Minibinder variants against a protein-tyrosine-phosphatase

The target is a protein-tyrosine-phosphatase with the sequence: MIKVLFVCLGNICRSPMAEAVFQNMIDTAGLSDQISIDSAGTGSWHIGEPAHRGTRAVLKKHNIDYTGSARQITRDDLNSFDYILAMDQSSLSNIRRLVNGTQAEIALFLHYAHKDGIVNTETVPDPYYDGRFDDVYDLVNKGCQALLKQIRATHHL

The starting minibinder is: MSEALKAVRNDFELFGDDRRRRKARFQREVKNGELSPEEAKARRELMKEIFDDVERLLTKQFKRAAGGKNNEALLQSFIKILYR

This is the structural model for those sequences.
Amino acid sequence: MIKVLFVCLGNICRSPMAEAVFQNMIDTAGLSDQISIDSAGTGSWHIGEPAHRGTRAVLKKHNIDYTGSARQITRDDLNSFDYILAMDQSSLSNIRRLVNGTQAEIALFLHYAHKDGIVNTETVPDPYYDGRFDDVYDLVNKGCQALLKQIRATHHL
Amino acid sequence: MSEALKAVRNDFELFGDDRRRRKARFQREVKNGELSPEEAKARRELMKEIFDDVERLLTKQFKRAAGGKNNEALLQSFIKILYR
Repeated sequence: MIKVLFVCLGNICRSPMAEAVFQNMIDTAGLSDQISIDSAGTGSWHIGEPAHRGTRAVLKKHNIDYTGSARQITRDDLNSFDYILAMDQSSLSNIRRLVNGTQAEIALFLHYAHKDGIVNTETVPDPYYDGRFDDVYDLVNKGCQALLKQIRATHHL
Repeated sequence: MSEALKAVRNDFELFGDDRRRRKARFQREVKNGELSPEEAKARRELMKEIFDDVERLLTKQFKRAAGGKNNEALLQSFIKILYR
């Protein structure tokens, strides 16, 4: 089982969106028995909250369900996930401060899409502050496409 | 200070850093003419709402971690982290 964790600050906007989009993509590809997906936040103040209404609305527009609740990343996550993907540089830095000898791939979520020339940025902007959930969805969808391509190649799926 | 209060202080630090980055980015966008007057006004109002809301959530976490004891001086020291 290949385990993928998406991480942002609050776990209500970007990382729940990436989790939902990637899960839908995995299900469509027939890979749900081989890839397990979750999301978490570096901060704790939204723990227990559903995804932001803007994230839920854009996912519904694309016929994607999401019913998860916000949680905080733990040190155990660093030892159990194969991919830990930060939505921006601040979250990446915070994850790396927690690391003590992990085998996980720790990287920016958009790294693979940026490497492949599909996007021109490595960070996902936070729609919490500007309401641009549709723009973030487009980046997240492209990021998930490149991530799946990378995982399939690396793990011969 | 208890381990619970130390964890809450870390969250004040995380959000304080985020708040400072968000304000700096917004100021650059305004200075560079990247936002219409309407966009700038809407963004400023939304930022204020979010900053106030998260401060309330962090204060609630502080009170829970303090075990119901009122320590106003310590709370104010944590709040100062957000405004550095």

All structures and changes in binding described here come from computation, and none has been measured.

1. According to the structural model, Asp11→Arg in the binder's first helix greatly decreases binding to the target. In the starting design, which is the current lead, Asp11 hydrogen-bonds to both the backbone and side chain of target Ser44 and rests against the next residue of that loop, Trp45. Arginine reverses the charge and puts a long hydrogen-bond donor in place of a short acceptor, which probably spoils the fit. The mutant cannot be placed reliably on the target, so its own contacts are unknown.

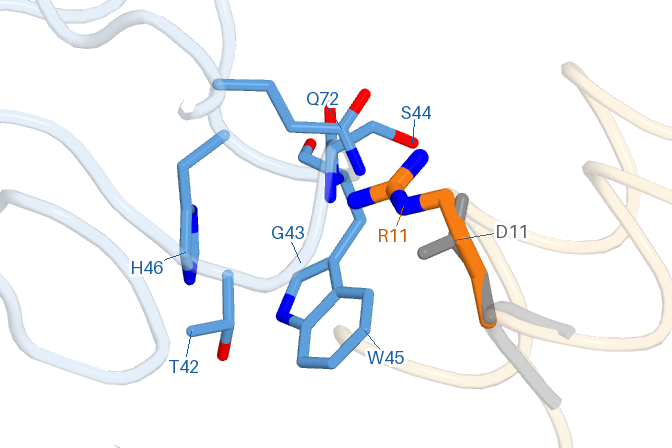
Asp11→Arg is overlaid on the lead's pose near target Ser44, Trp45 and Gln72, with the old side chain in gray, the new one in orange and target residues in blue. The close-ups each come from a single predicted structure, whose polar contacts are dashed; the description keeps to bonds found in a majority of the models.

2. Carrying Asp11→Leu, the design is probably a much weaker binder than the current lead. Leucine is close to aspartate in size but cannot make its hydrogen bonds to target Ser44, and no dependable bound arrangement emerges. A greasy side chain beside target Trp45 seems a poor exchange for those polar contacts.

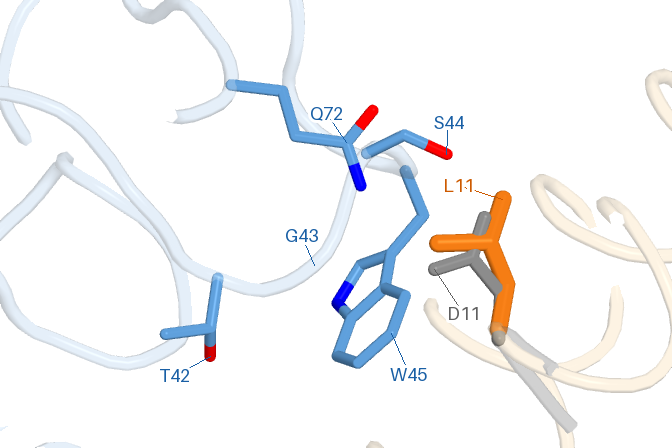
Asp11→Leu is superimposed on the lead's pose, with target Thr42 through Trp45 and Gln72.

3. With Gln61→Trp in the binder's second helix, predicted affinity is sharply diminished versus the current lead. Gln61 also hydrogen-bonds to the backbone and side chain of target Ser44, and it lies against Trp45. An indole is much bulkier than an amide and lacks its acceptor oxygen, so lost bonds or crowding could be responsible, although the mutant's placement is too uncertain to tell.

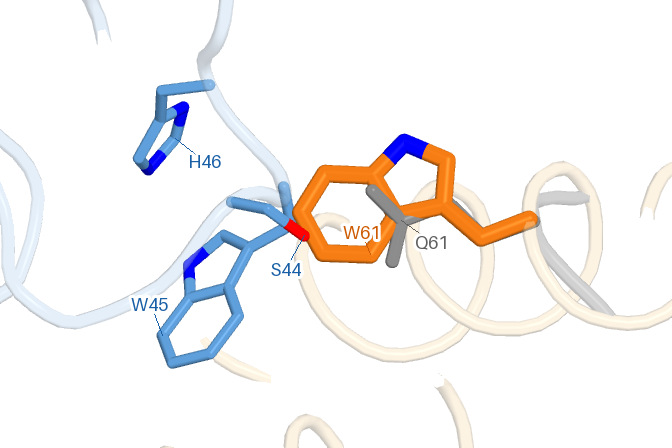
Gln61→Trp is laid onto the lead's pose beside target Ser44, Trp45 and His46.

4. Taken alone, the Phe51→Ile mutant may well bind far less tightly than the current lead, by this prediction. Phe51, on the binder's second helix, sits against target Tyr129, as do its neighbours Leu46, Met47 and Ile50. With isoleucine the model settles on no convincing complex. The smaller, branched side chain presumably cannot fill the space of the ring, even though it is hydrophobic too.

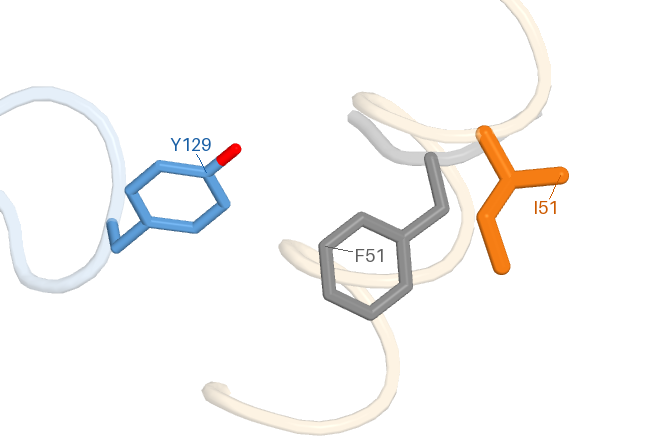
Phe51→Ile is overlaid on the lead's pose next to target Tyr129.

5. In the model, Ile50→Asn leaves binding essentially unaffected. The binder's Ile50 contacts target Tyr128 and Tyr129, and asparagine keeps both contacts while adding a hydrogen bond to the Tyr128 backbone. Binder Val54 also comes into contact with Tyr128. These gains may simply offset the cost of putting a polar amide against aromatic rings, and the lead keeps Ile50.

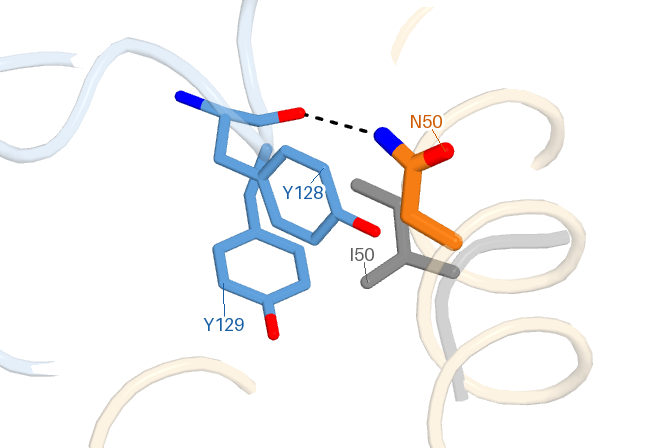
Ile50→Asn is shown with target Tyr128 and Tyr129.

6. With Leu46→Tyr, the binder is expected to be weaker than the current lead. Leu46, on the second helix, touches target Tyr129 and Asp130. Tyrosine stays against Tyr129 and makes a hydrogen bond to the backbone of target Tyr128, but gives up the Asp130 contact. The new bond apparently does not pay for the altered packing, so Leu46 stays.

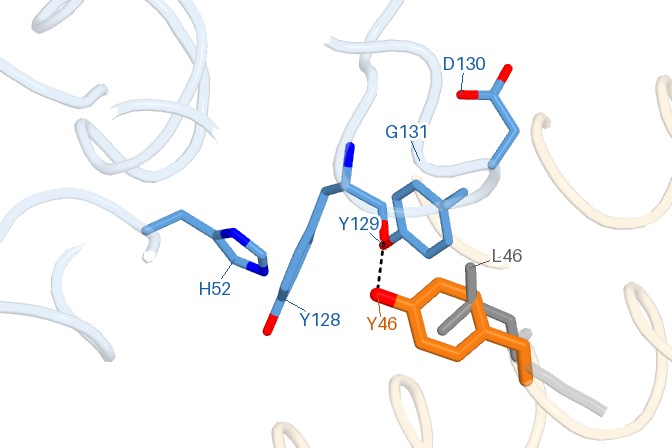
Leu46→Tyr is shown with target His52 and Tyr128 through Gly131.

7. For Asp11→Ile, computed affinity falls far below that of the current lead. Isoleucine has no side-chain group to take over the hydrogen bonds to target Ser44, and the mutant finds no well-defined position on the target. Arginine, leucine and isoleucine all fare alike here, which suggests that the main cost is losing the small polar acceptor.

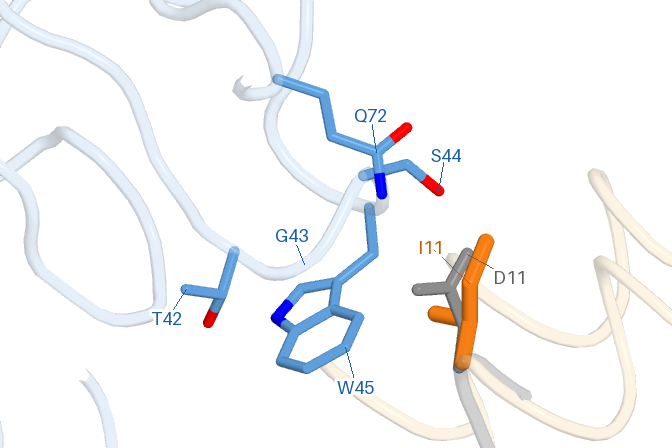
Asp11→Ile is superimposed on the lead's pose near target Ser44, Trp45 and Gln72.

8. On its own, Leu82→Phe is predicted to make binding much less tight than in the current lead. Leu82 is on the binder's third helix and has no consistent contact with the target, yet the mutant yields no trustworthy complex. The interface contacts do not explain this. One possibility is that the larger ring disturbs the packing of the binder's own helices.

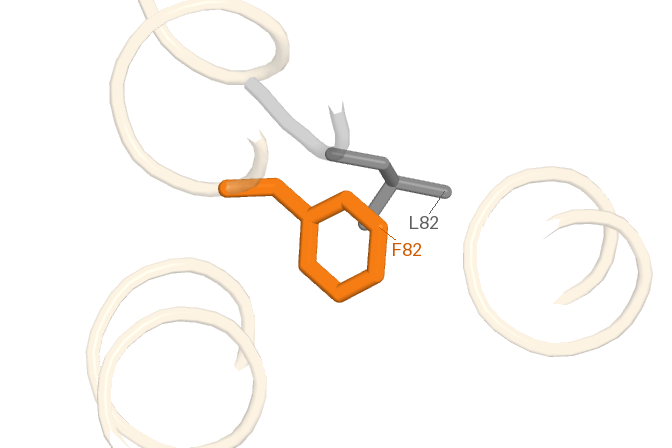
Leu82→Phe is shown with no target residue near enough to draw.

9. The structural model has Leu57→Gln leaving binding about where it is. Leu57, on the binder's second helix, lies against target Trp45, whereas glutamine only grazes the ring. Binder Asp18 also loses its hydrogen bond to target Tyr129, and binder Gln61 its contact with Trp45. These contacts appear to be dispensable, but with nothing gained the edit is not carried forward.

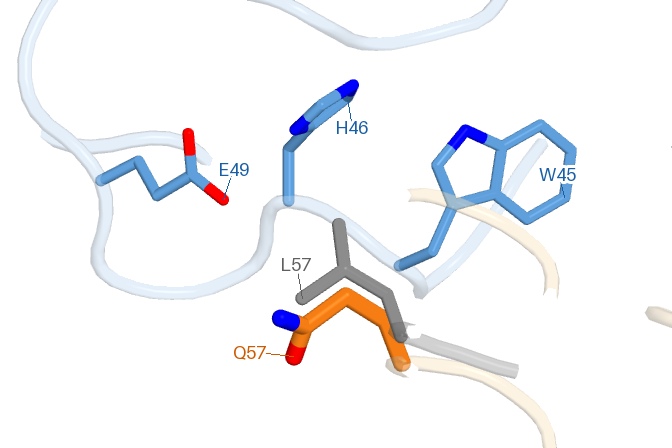
Leu57→Gln is shown with target Trp45, His46 and Glu49.

10. Carrying Val54→Ile, the mutant is predicted to be a stronger binder than the current lead. Both side chains meet target Trp45 from the second helix, and the extra carbon of isoleucine may fill the space beside the indole more snugly, although no new contact confirms this. The bond from binder Asp18 to target Tyr129 and the contact of binder Gln61 with Trp45 disappear again, a further sign that neither is essential. This mutant becomes the current lead.

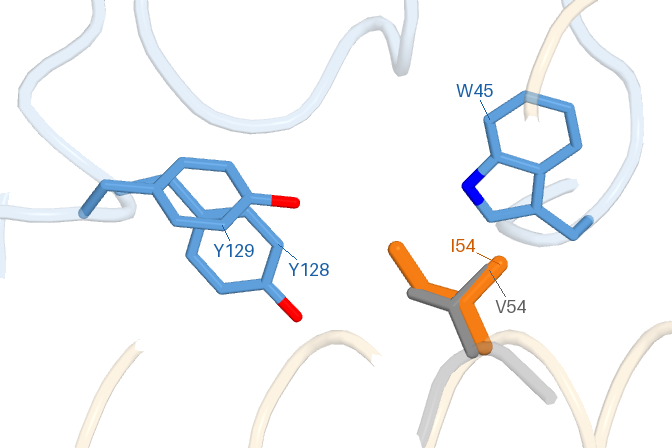
Val54→Ile is shown with target Trp45, Tyr128 and Tyr129.

11. After Met47→Arg, modelled affinity is greatly diminished versus the current lead, which now includes Ile54. Met47 belongs to the binder's hydrophobic patch around target Tyr129. Arginine is also long and flexible, but it would bring a charge into that patch, probably at a high cost in lost hydration. The mutant's binding geometry is unresolved, and Met47 is kept.

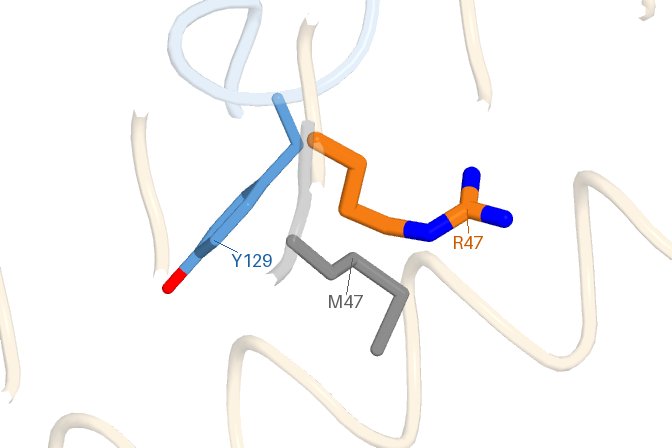
Met47→Arg is shown beside target Tyr129.

12. The Gln61→Leu mutant is expected to bind far less tightly than the current lead. In this lead, binder Gln61 touches the target only through its hydrogen bonds to Ser44, which leucine cannot make, and no credible complex is found without it. Since a modestly sized leucine fares as poorly as tryptophan, the missing amide is a likelier common cause than bulk.

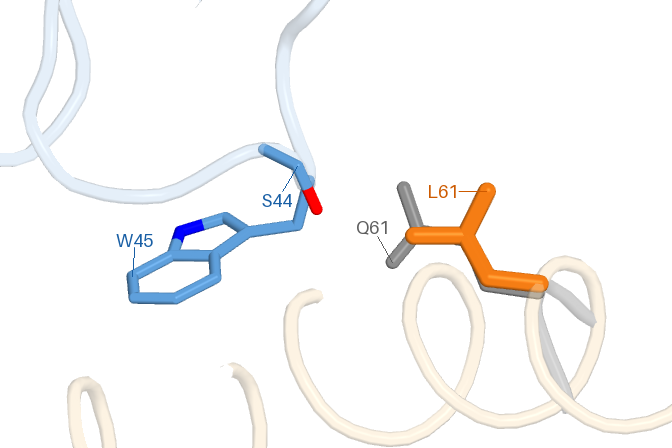
Gln61→Leu is laid onto the lead's pose with target Ser44 and Trp45.

13. According to the model, Arg21→Asn strongly decreases binding. Arg21 reaches from the binder's first helix to hydrogen-bond with Ser90, on a target helix. Asparagine can form hydrogen bonds too, but is probably too short to span the gap, and it is also uncharged and less comfortable in a helix. With no reliable structure for the mutant complex, these effects cannot be separated.

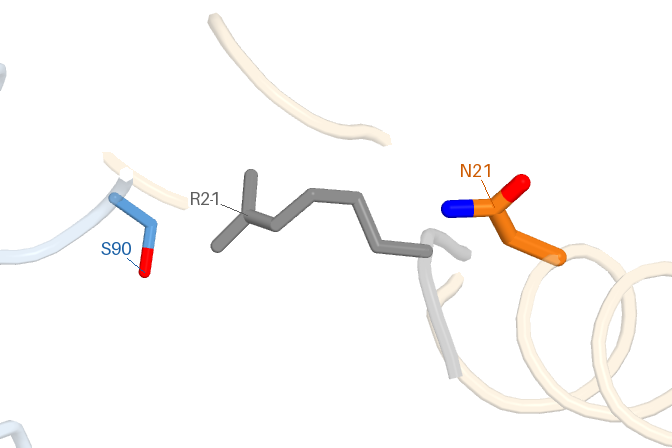
Arg21→Asn is overlaid on the lead's pose near target Ser90.

14. With Leu57→Lys, the binder is computed to be stronger than the current lead. Lysine keeps the contact that leucine makes with target Trp45 and adds a salt bridge to target Glu49. Its long hydrocarbon stem and charged tip suit a spot where an aromatic ring lies near an acid. Glutamine, tried here before Ile54 was present, brings no gain, so the charge is the likely advantage. Lys57 joins Ile54 in the current lead.

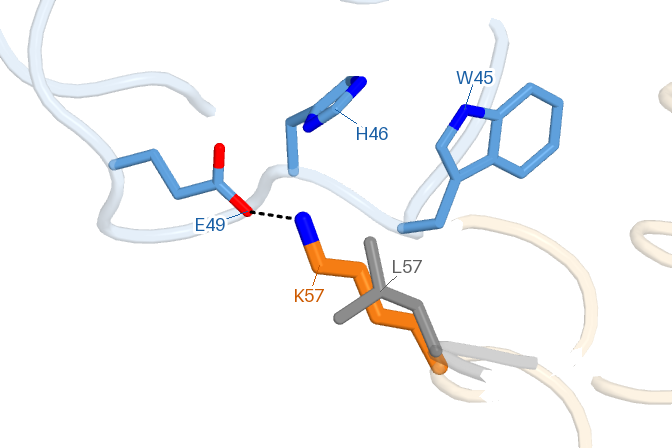
Leu57→Lys is shown with target Trp45, His46 and Glu49.

15. The prediction for Leu14→Met is that it may well bind as tightly as the current lead. Leu14, on the binder's first helix, nestles against target Leu9, Thr42 and Trp45. Methionine preserves these contacts and also reaches target Asn94, but the extra reach seems to add little, perhaps because a more flexible chain costs more to hold in place. The lead keeps Leu14.

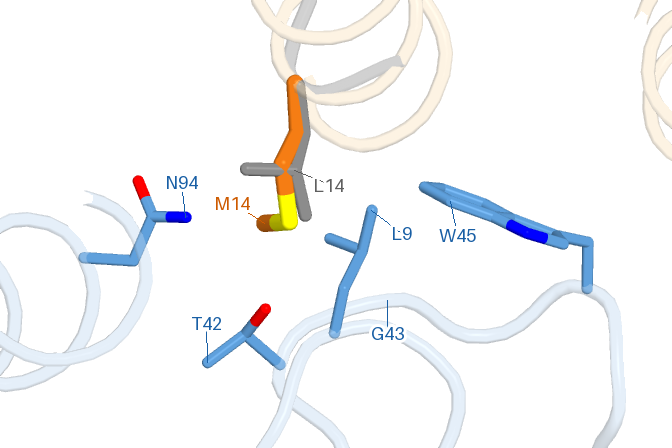
Leu14→Met is shown with target Leu9, Thr42, Trp45 and Asn94.

The best design overall is mutant 14, which carries Val54→Ile and Leu57→Lys and is predicted to bind far better than the start, with a confidently modelled interface. Its sequence is: MSEALKAVRNDFELFGDDRRRRKARFQREVKNGELSPEEAKARRELMKEIFDDIERKLTKQFKRAAGGKNNEALLQSFIKILYR

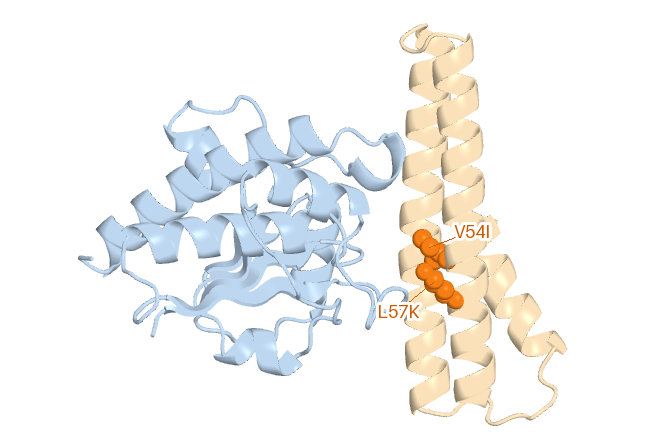
The whole final complex is shown with the target in pale blue, the binder in pale orange, and binder Ile54 and Lys57 as orange spheres.

The predictions favor a binder that surrounds two target aromatics, Trp45 and Tyr129, with hydrophobic side chains. Binder Leu14, Phe15, Ile54 and Leu58 gather at Trp45, where isoleucine is preferred to valine at 54 and methionine is tolerated at 14. At binder position 57, the favored residue is a lysine that can lie along Trp45 and pair with target Glu49. Around Tyr129, the binder does best keeping Leu46, the uncharged Met47 and the aromatic Phe51, while position 50 accepts isoleucine or asparagine.

The favored polar anchors are binder Asp11 and Gln61 on target Ser44, with Asp11 also bonding to target Gln72 in the final model, and the long binder Arg21 on target Ser90. Binder Arg22 forms a salt bridge with target Asp126, though no mutant tests its worth. The predictions argue against hydrophobic or oversized replacements for the Ser44 partners, a short side chain at 21, a positive charge at 47, and aromatic rings in place of the leucines at 46 and, away from the interface, 82. They favor adding contacts where the existing packing and polar anchors stay intact.